# Nanobody mutations at the surface of an Enterococcus cystatin domain protein

The target is a cystatin domain-containing protein from Enterococcus.

Target sequence: MTEIDGGITIPESPTITDEHKKLVEEARKTLDDSSEAIPFALLGTQVVAGTNYWILCKVNMFGPTQSEKLVTYKINKNLQDEVTLLEATTFEF

Starting nanobody, numbered sequentially along its chain: QLQLVESGGGLVQAGGSMRLSCAASRNVILYLVGWHRQAPGKQRELVAKILVGVTAYADSVKGRFTISRDNTKNTVYLQMNSLKVEDTAVYYCAAFNYPSRREYWGQGTQVTVSS

Here is the predicted structure of the unmutated complex.
């Protein structure tokens, strides 16, 4: 059974499904950079008019200066199955 | 509500080792859990953090401190080796939930390193 913290459903495990991978891929289409994101942990969900997802990804920036960072994407999928990237938060020290 | 209780602090000789424990009232694998410390007259600083198996450390403790988690005990550890007098501080465990933005803190445990 999942837990709720601050109105957010916290899953019992971080397991990423094919649906989560598609959500990240679709949400990132608006980004204009040379990068690749590999989702590896679902951090939480929230039922709204649709669903919000917080997905932790490894993001590889390709180009003249290559780098790897960890980013949590907040993604909304509305009732019409439209996907929007709401926030991106970098895991930094 | 998530409760955090630190333990394992005390007096230790410089060059020694000590392990701190942060017992959580529930599973914290999906929380950003950090160890912070505050020396007298100093600002509180993050020294180590863990999120879903990914760890990071402050430069001042790299190679000496190790953060780890035992999910069967809902406990996060800080293994401190090669301790220095400047590591003397109150050590706090904190957990942060990215989706909810909620932050939870323990009451702290004193670590004193004598020369």
């Amino acid at each position: 059974m999942t837990e709720i913290d601050g109105g957010i459903t916290i899953p019992e495990s971080p397991t990423i499904t094919d649906e989560h991978k598609k959500l990240v891929e679709e949400a990132r289409k608006t980004l204009d950079d040379s990068s690749e994101a590999i989702p590896f942990a679902l951090l939480g969900t929230q039922v709204v008019a649709g669903t919000n997802y917080w997905i932790l990804c490894k993001v590889n920036m390709f180009g003249p200066t290559q780098s790897e960072k960890l980013v949590t994407y907040k993604i909304n999928k509305n009732l019409q199955d439209e996907v929007t990237l709401l926030e991106a938060t970098t895991f930094e020290f | 509500q998530l409760q955090l209780v630190e333990s394992g602090g005390g007096l230790v000789q410089a060059g020694g080792s000590m392990r701190l424990s942060c017992a959580a009232s529930r599973n914290v694998i999906l929380y950003l859990v950090g160890w912070h410390r505050q020396a007298p007259g100093k600002q509180r600083e993050l020294v180590a953090k863990i999120l879903v198996g990914v760890t990071a450390y402050a430069d001042s403790v790299k190679g000496r401190f190790t953060i780890s988690r035992d999910n069967t005990k809902n406990t996060v550890y800080l293994q401190m080796n090669s301790l220095k007098v400047e590591d003397t501080a109150v050590y706090y465990c904190a957990a942060f939930n990215y989706p909810s933005r909620r932050e939870y803190w323990g009451q702290g445990t004193q670590v004193t390193v004598s020369s």

All structures and outcomes here are computed predictions, not laboratory measurements.

## 1. Y98->W and R101->S

Together, the CDR3 mutations Y98->W and R101->S reduce predicted binding. The binder's Y98 rests on target T89, and the larger tryptophan also reaches L43, T72 and F91. Serine gives up the salt bridge from R101 to target E87. Wider contact does not guarantee a better design, although this step cannot assign the loss to either mutation.

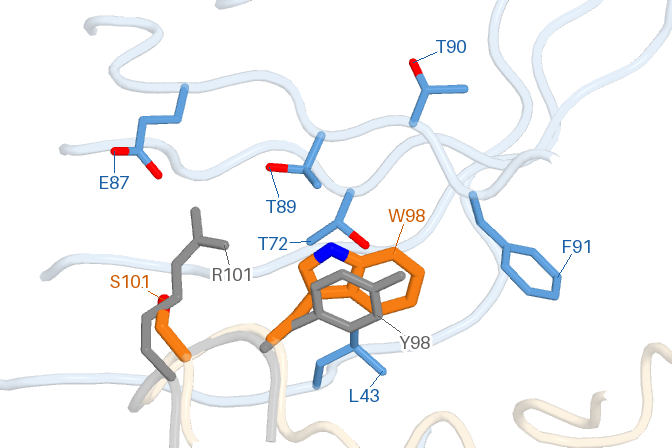
Y98->W and R101->S near target L43, T72, E87, T89 and F91, with old side chains gray, new ones orange and target residues blue. Only one of the repeated predictions is pictured each time, with dashes for its possible hydrogen bonds; the discussion ignores those that don't recur across predictions.

## 2. P99->N

With P99->N in CDR3, predicted affinity is lower than for the starting design. Proline lies against a hydrophobic patch formed by target I8, L43 and W54. Asparagine still touches I8 and W54 and hydrogen-bonds to the L43 backbone, while binder N97 gains a hydrogen bond to target D5. These polar contacts apparently cannot replace a compact ring that also restrains the loop.

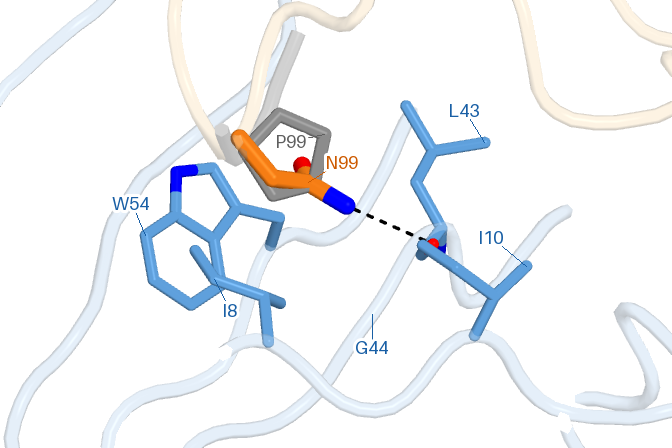
P99->N beside target I8, L43 and W54.

## 3. K49->L and P99->L

Combining K49->L in CDR2 with P99->L in CDR3 makes the modelled interaction much weaker. In the starting design, K49 lies along target F91 and F93 and hydrogen-bonds to the backbone of E92, a bond that a leucine side chain cannot make. The variant cannot be placed reliably on the target, so its contacts are unknown, as is each mutation's share of the loss.

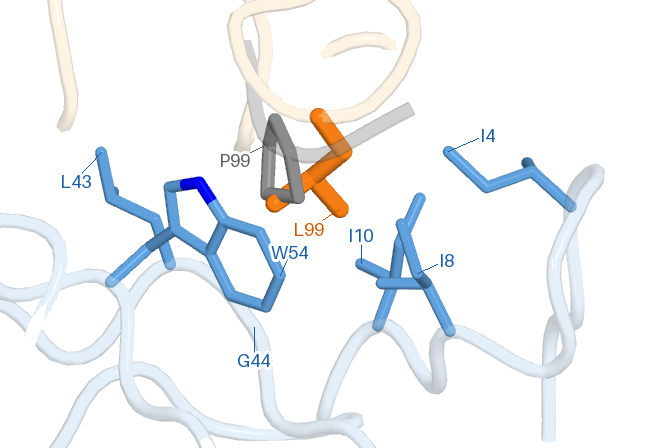
P99->L with target I8, L43 and W54.

## 4. P99->K

The single mutation P99->K comes out behind in the prediction. Lysine touches the same target residues as proline, I8, L43 and W54. Nearby, binder N97 gains a hydrogen bond to target D5, and binder Y98 leaves target T89. A flexible, charged side chain probably suits this nonpolar patch less well than proline does.

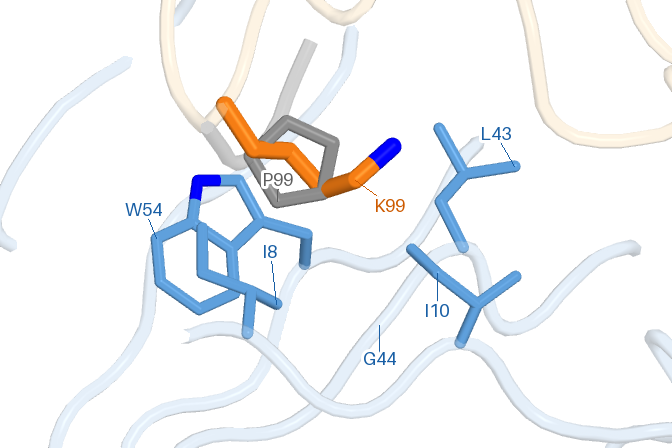
P99->K next to target I8, L43 and W54.

## 5. R101->F

Predicted binding is essentially unchanged by R101->F in CDR3. The salt bridge to target E87 disappears, and phenylalanine finds no lasting partner. The bridge therefore seems dispensable, as charge pairs often are when water competes for them. The starting design remains the best so far.

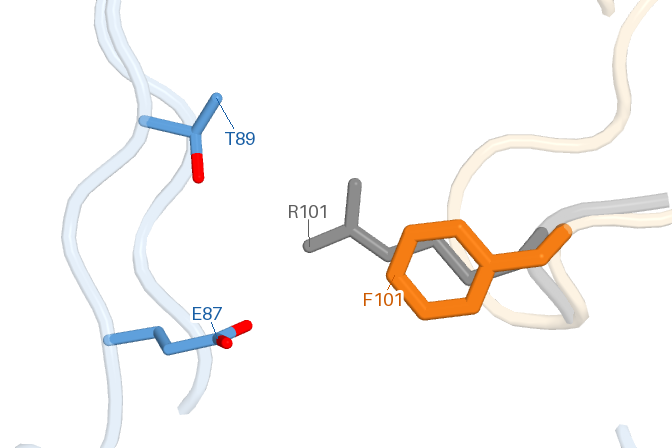
R101->F near target E87 and T89.

## 6. S100->F and R102->H

The CDR3 pair S100->F and R102->H leaves predicted affinity about the same and is not kept. Both original residues touch target G6. Phenylalanine instead reaches target I4, I8 and I10, while histidine makes no stable contact. Binder R26 and Y31 lose their salt bridge and hydrogen bond to target D5, and binder P99 leaves target L43, so gains and losses may cancel.

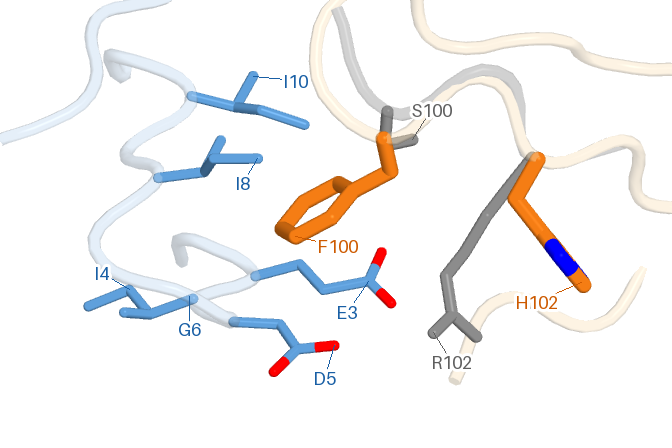
S100->F and R102->H with target I4, D5, G6, I8 and I10.

## 7. P99->Y and S100->N

Predicted affinity decreases when P99->Y is paired with S100->N. Tyrosine retains proline's contacts with target I8 and W54 but misses L43. At binder position 100, contact with target G6 gives way to a hydrogen bond to D5, while binder Y104 loses its own bond to D5. Removing proline is a plausible cause, though it is not isolated here.

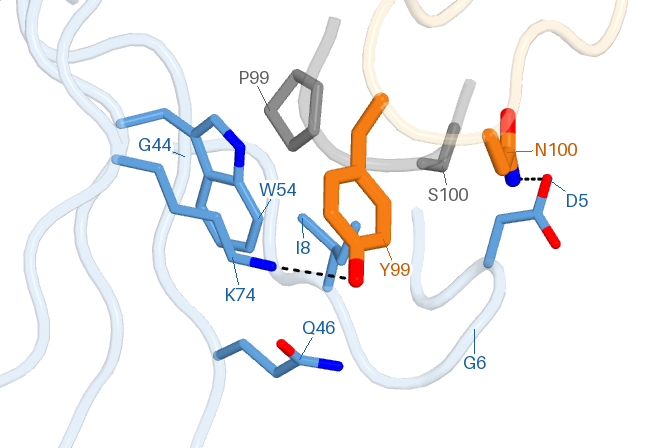
P99->Y and S100->N near target D5, G6, I8 and W54.

## 8. N97->F and P99->Y

With N97->F and P99->Y in CDR3, the modelled interaction gets weaker. Binder N97 only grazes target D5 and I10, whereas phenylalanine settles against both and against I8. Tyrosine touches target L43, W54 and T72, giving up proline's contact with I8. The added aromatic surface does not appear to make up for the missing proline.

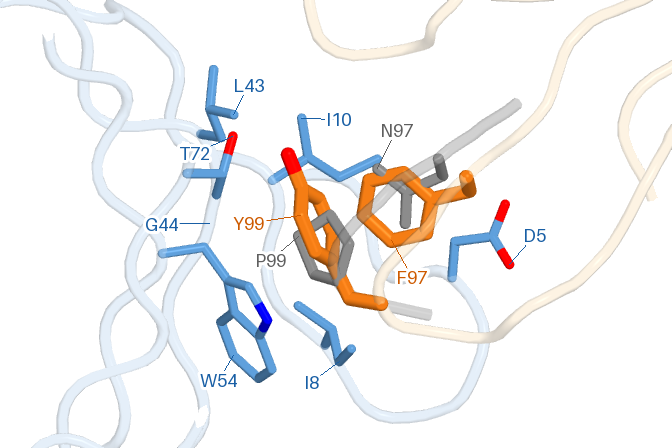
N97->F and P99->Y among target D5, I8, I10, L43, W54 and T72.

## 9. Y98->H

The CDR3 mutation Y98->H improves predicted binding, and this variant becomes the best design so far. Histidine keeps tyrosine's contact with target T89 and adds T72. A smaller ring may sit more comfortably beside these threonines. Because the mutation is made alone, the gain belongs to this position.

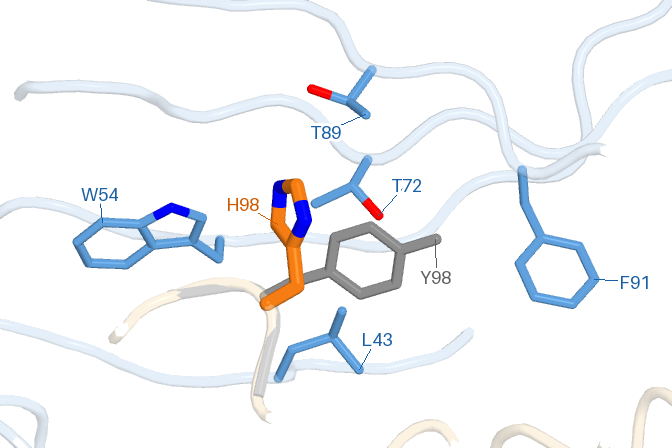
Y98->H beside target T72, T89 and F91.

## 10. R101->E and R102->P

Adding R101->E and R102->P to the H98 design sharply reduces predicted binding. Beforehand, binder R101 pairs with target E87, and binder R102 touches target D5 and G6. The variant has no trustworthy bound arrangement. Glutamate might repel E87, or proline might distort CDR3, but neither idea can be checked against contacts.

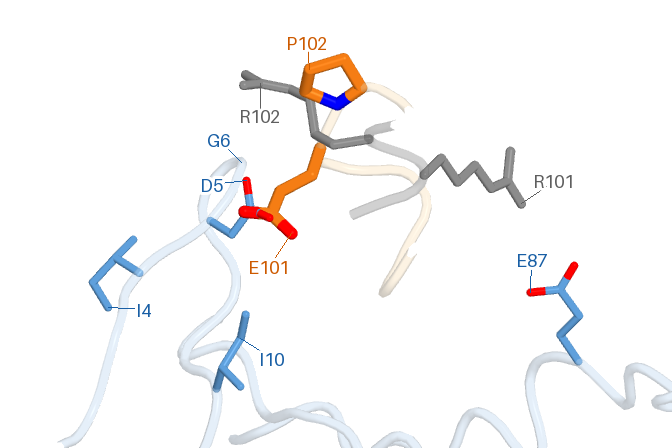
R101->E and R102->P, laid onto the earlier design's pose, near target D5, G6 and E87.

## 11. P99->W

P99->W comes out far behind the best design so far in the prediction. Tryptophan keeps target I8, L43 and W54, adds I10 and hydrogen-bonds to the D5 backbone. Its neighbors lose ground, however: binder S100 leaves target G6 and I8, and binder R102 leaves D5. Every replacement tried for P99, whether polar, charged or hydrophobic, belongs to a poorer design, which suggests that proline sets the shape of the loop.

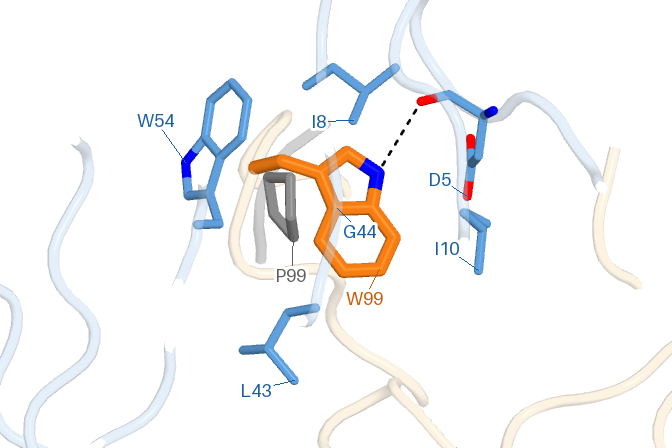
P99->W with target D5, I8, I10, L43 and W54.

## 12. S100->Y

Predicted affinity is lower with S100->Y. Serine touches target G6 and I8, whereas tyrosine spreads over E3, D5, I8 and I10 and hydrogen-bonds to the backbones of E3, D5 and I8. Among the accompanying shifts, binder R102 trades contact with target G6 for a salt bridge to D5, and binder Y31 loses target D5 and I10. As in step 6, an aromatic ring here seems to displace existing contacts without a net benefit.

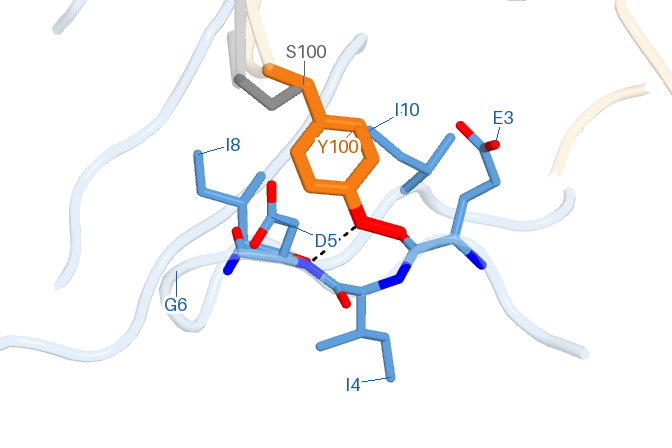
S100->Y beside target E3, D5, G6, I8 and I10.

## 13. N97->D and R101->G

The modelled interaction weakens with N97->D and R101->G in CDR3. Aspartate, like asparagine, only brushes the target, and glycine removes the bridge to target E87. Binder R102 gains a salt bridge to target D5, but in CDR1, R26 loses packing against target E3, and Y31 loses target D5 and I10. A negative charge near this acidic stretch or a looser loop could be responsible.

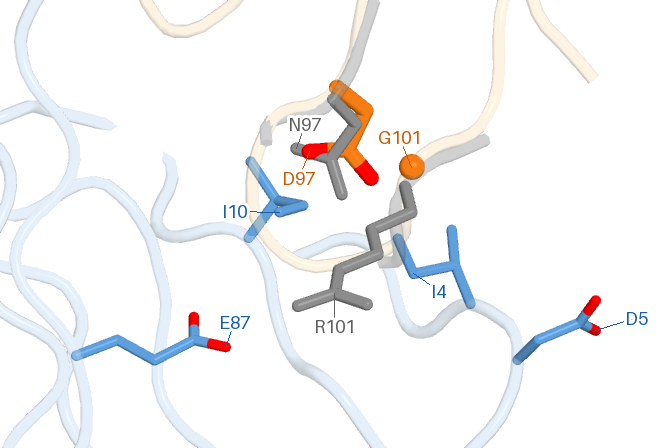
N97->D and R101->G near target I4, D5, I10 and E87.

## 14. G53->T and A56->G

Predicted affinity increases with G53->T and A56->G in CDR2, and both are carried forward alongside H98. Threonine lightly touches target F40, where glycine had no regular contact, and removing alanine's methyl group leaves position 56 just grazing target F93.

The larger changes are around them. Binder L32 moves from target F91 to F93, binder V54 also reaches F93, and binder V52 gains target F40. Meanwhile, framework L46 leaves target F93, and binder K49 leaves F91. The benefit may come from this repacking around the target's phenylalanines, but neither mutation can be credited alone.

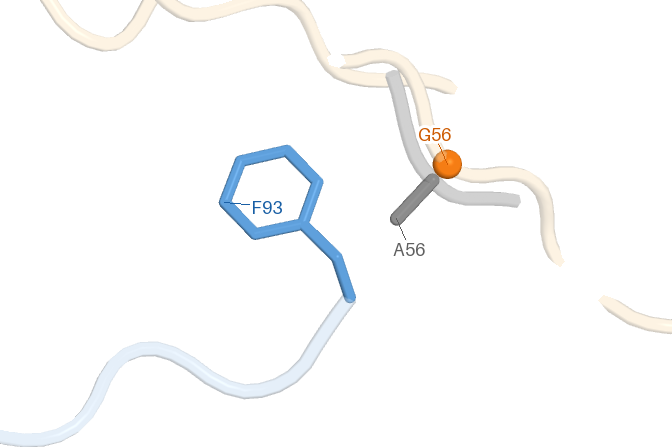
A56->G next to target F93.

## 15. L32->G

On this new background, L32->G in CDR1 reduces predicted binding. Leucine rests against target F93, and glycine has no side chain to take its place. Binder V54 loses F93 as well, although binder L46 regains it. Leucine probably helps hold together a hydrophobic cluster around that ring, and it stays in the design.

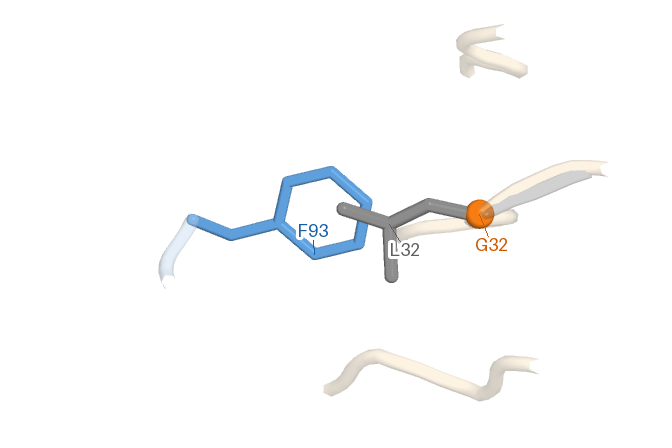
L32->G beside target F93.

## 16. L30->V and H98->P

L30->V in CDR1 and H98->P in CDR3 together come out ahead in the prediction, giving a new best design so far. Valine keeps target P14 and L43 but no longer reaches I10 or P11. Histidine, which by now touches target T72, T89 and F91, gives way to a proline against L43 and F91. Binder N97 gains contact with target D5, while binder Y31, V52 and S100 each lose some packing.

Consecutive prolines at 98 and 99 may hold CDR3 in a shape that suits this nonpolar surface, although the valine could also contribute.

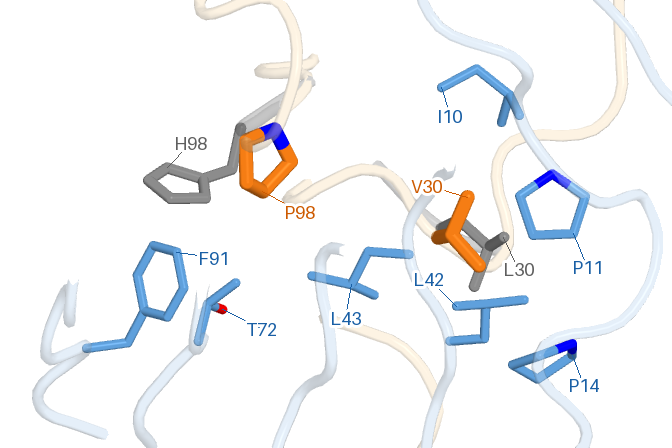
L30->V and H98->P with target I10, P11, P14, L43, T72 and F91.

## 17. Y31->I and V54->L

Y31->I in CDR1 and V54->L in CDR2 leave predicted binding about unchanged, and neither is kept. Isoleucine exchanges tyrosine's hydrogen bond to target D5 for contact with I10. Leucine touches target F40, L70 and F93, just as valine does. Among other adjustments, binder N97 now hydrogen-bonds to D5, perhaps compensating for the tyrosine, and binder L51 loses target L56.

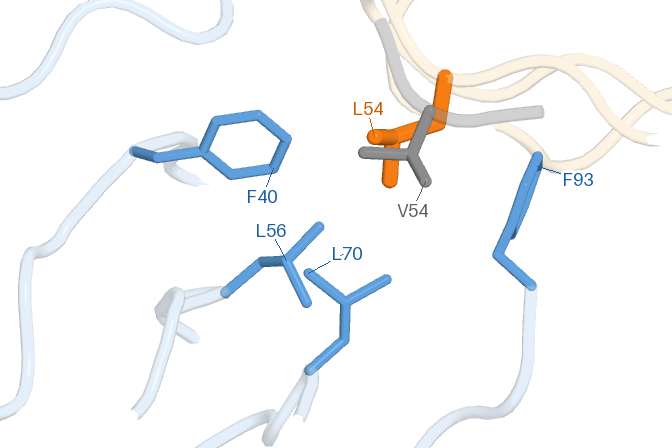
V54->L among target F40, L56, L70 and F93.

## What this target wants from a binder

The best design overall comes from step 16. It differs from the start by L30->V, G53->T, A56->G and Y98->P, its predicted affinity is much higher, and its interface is modelled with confidence.

Final sequence: QLQLVESGGGLVQAGGSMRLSCAASRNVIVYLVGWHRQAPGKQRELVAKILVTVTGYADSVKGRFTISRDNTKNTVYLQMNSLKVEDTAVYYCAAFNPPSRREYWGQGTQVTVSS

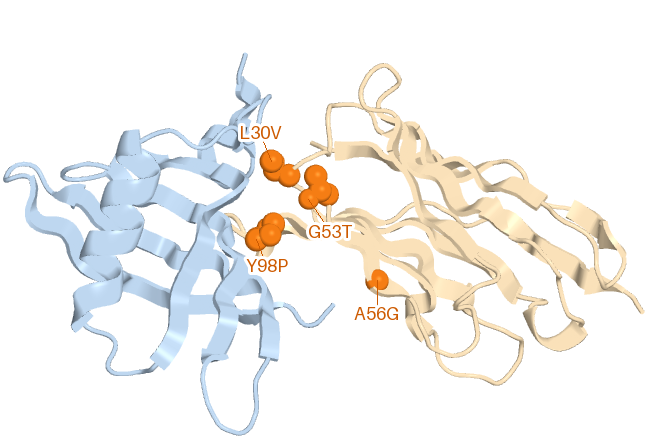
The final complex, with the target pale blue, the binder pale orange and side chains that differ from the start as orange spheres.

The predictions favor a compact, restrained CDR3. The clearest preference is for proline at binder position 99, against target I8, L43 and W54. At position 98, histidine does better than tyrosine, and proline, introduced together with V30, does better again, lying against target L43 and F91.

They also favor hydrophobic cover for target F40, L70, F91 and F93, supplied by binder L32, L51, V52 and V54. Of these, L32 has the most direct support, and the nearby pair T53 and G56 is preferred over the original residues. Polar contacts complete the interface: binder K49 bonds to the backbone of target E92, binder R26 pairs with target E3 and D5, and binder Y31 and Y104 bond to D5. None of these is tested alone, and Y31 can be replaced alongside V54->L with little effect.

The changes to avoid, by these predictions, are replacing P99, stripping the side chain from L32 and putting tyrosine at 100. Binder R101 tolerates phenylalanine, but both variants that bring an acidic residue into CDR3 fall behind, each with a second mutation present. Large aromatic residues at positions 97 to 100 often touch more of the target, yet none of the variants introducing them improves predicted binding.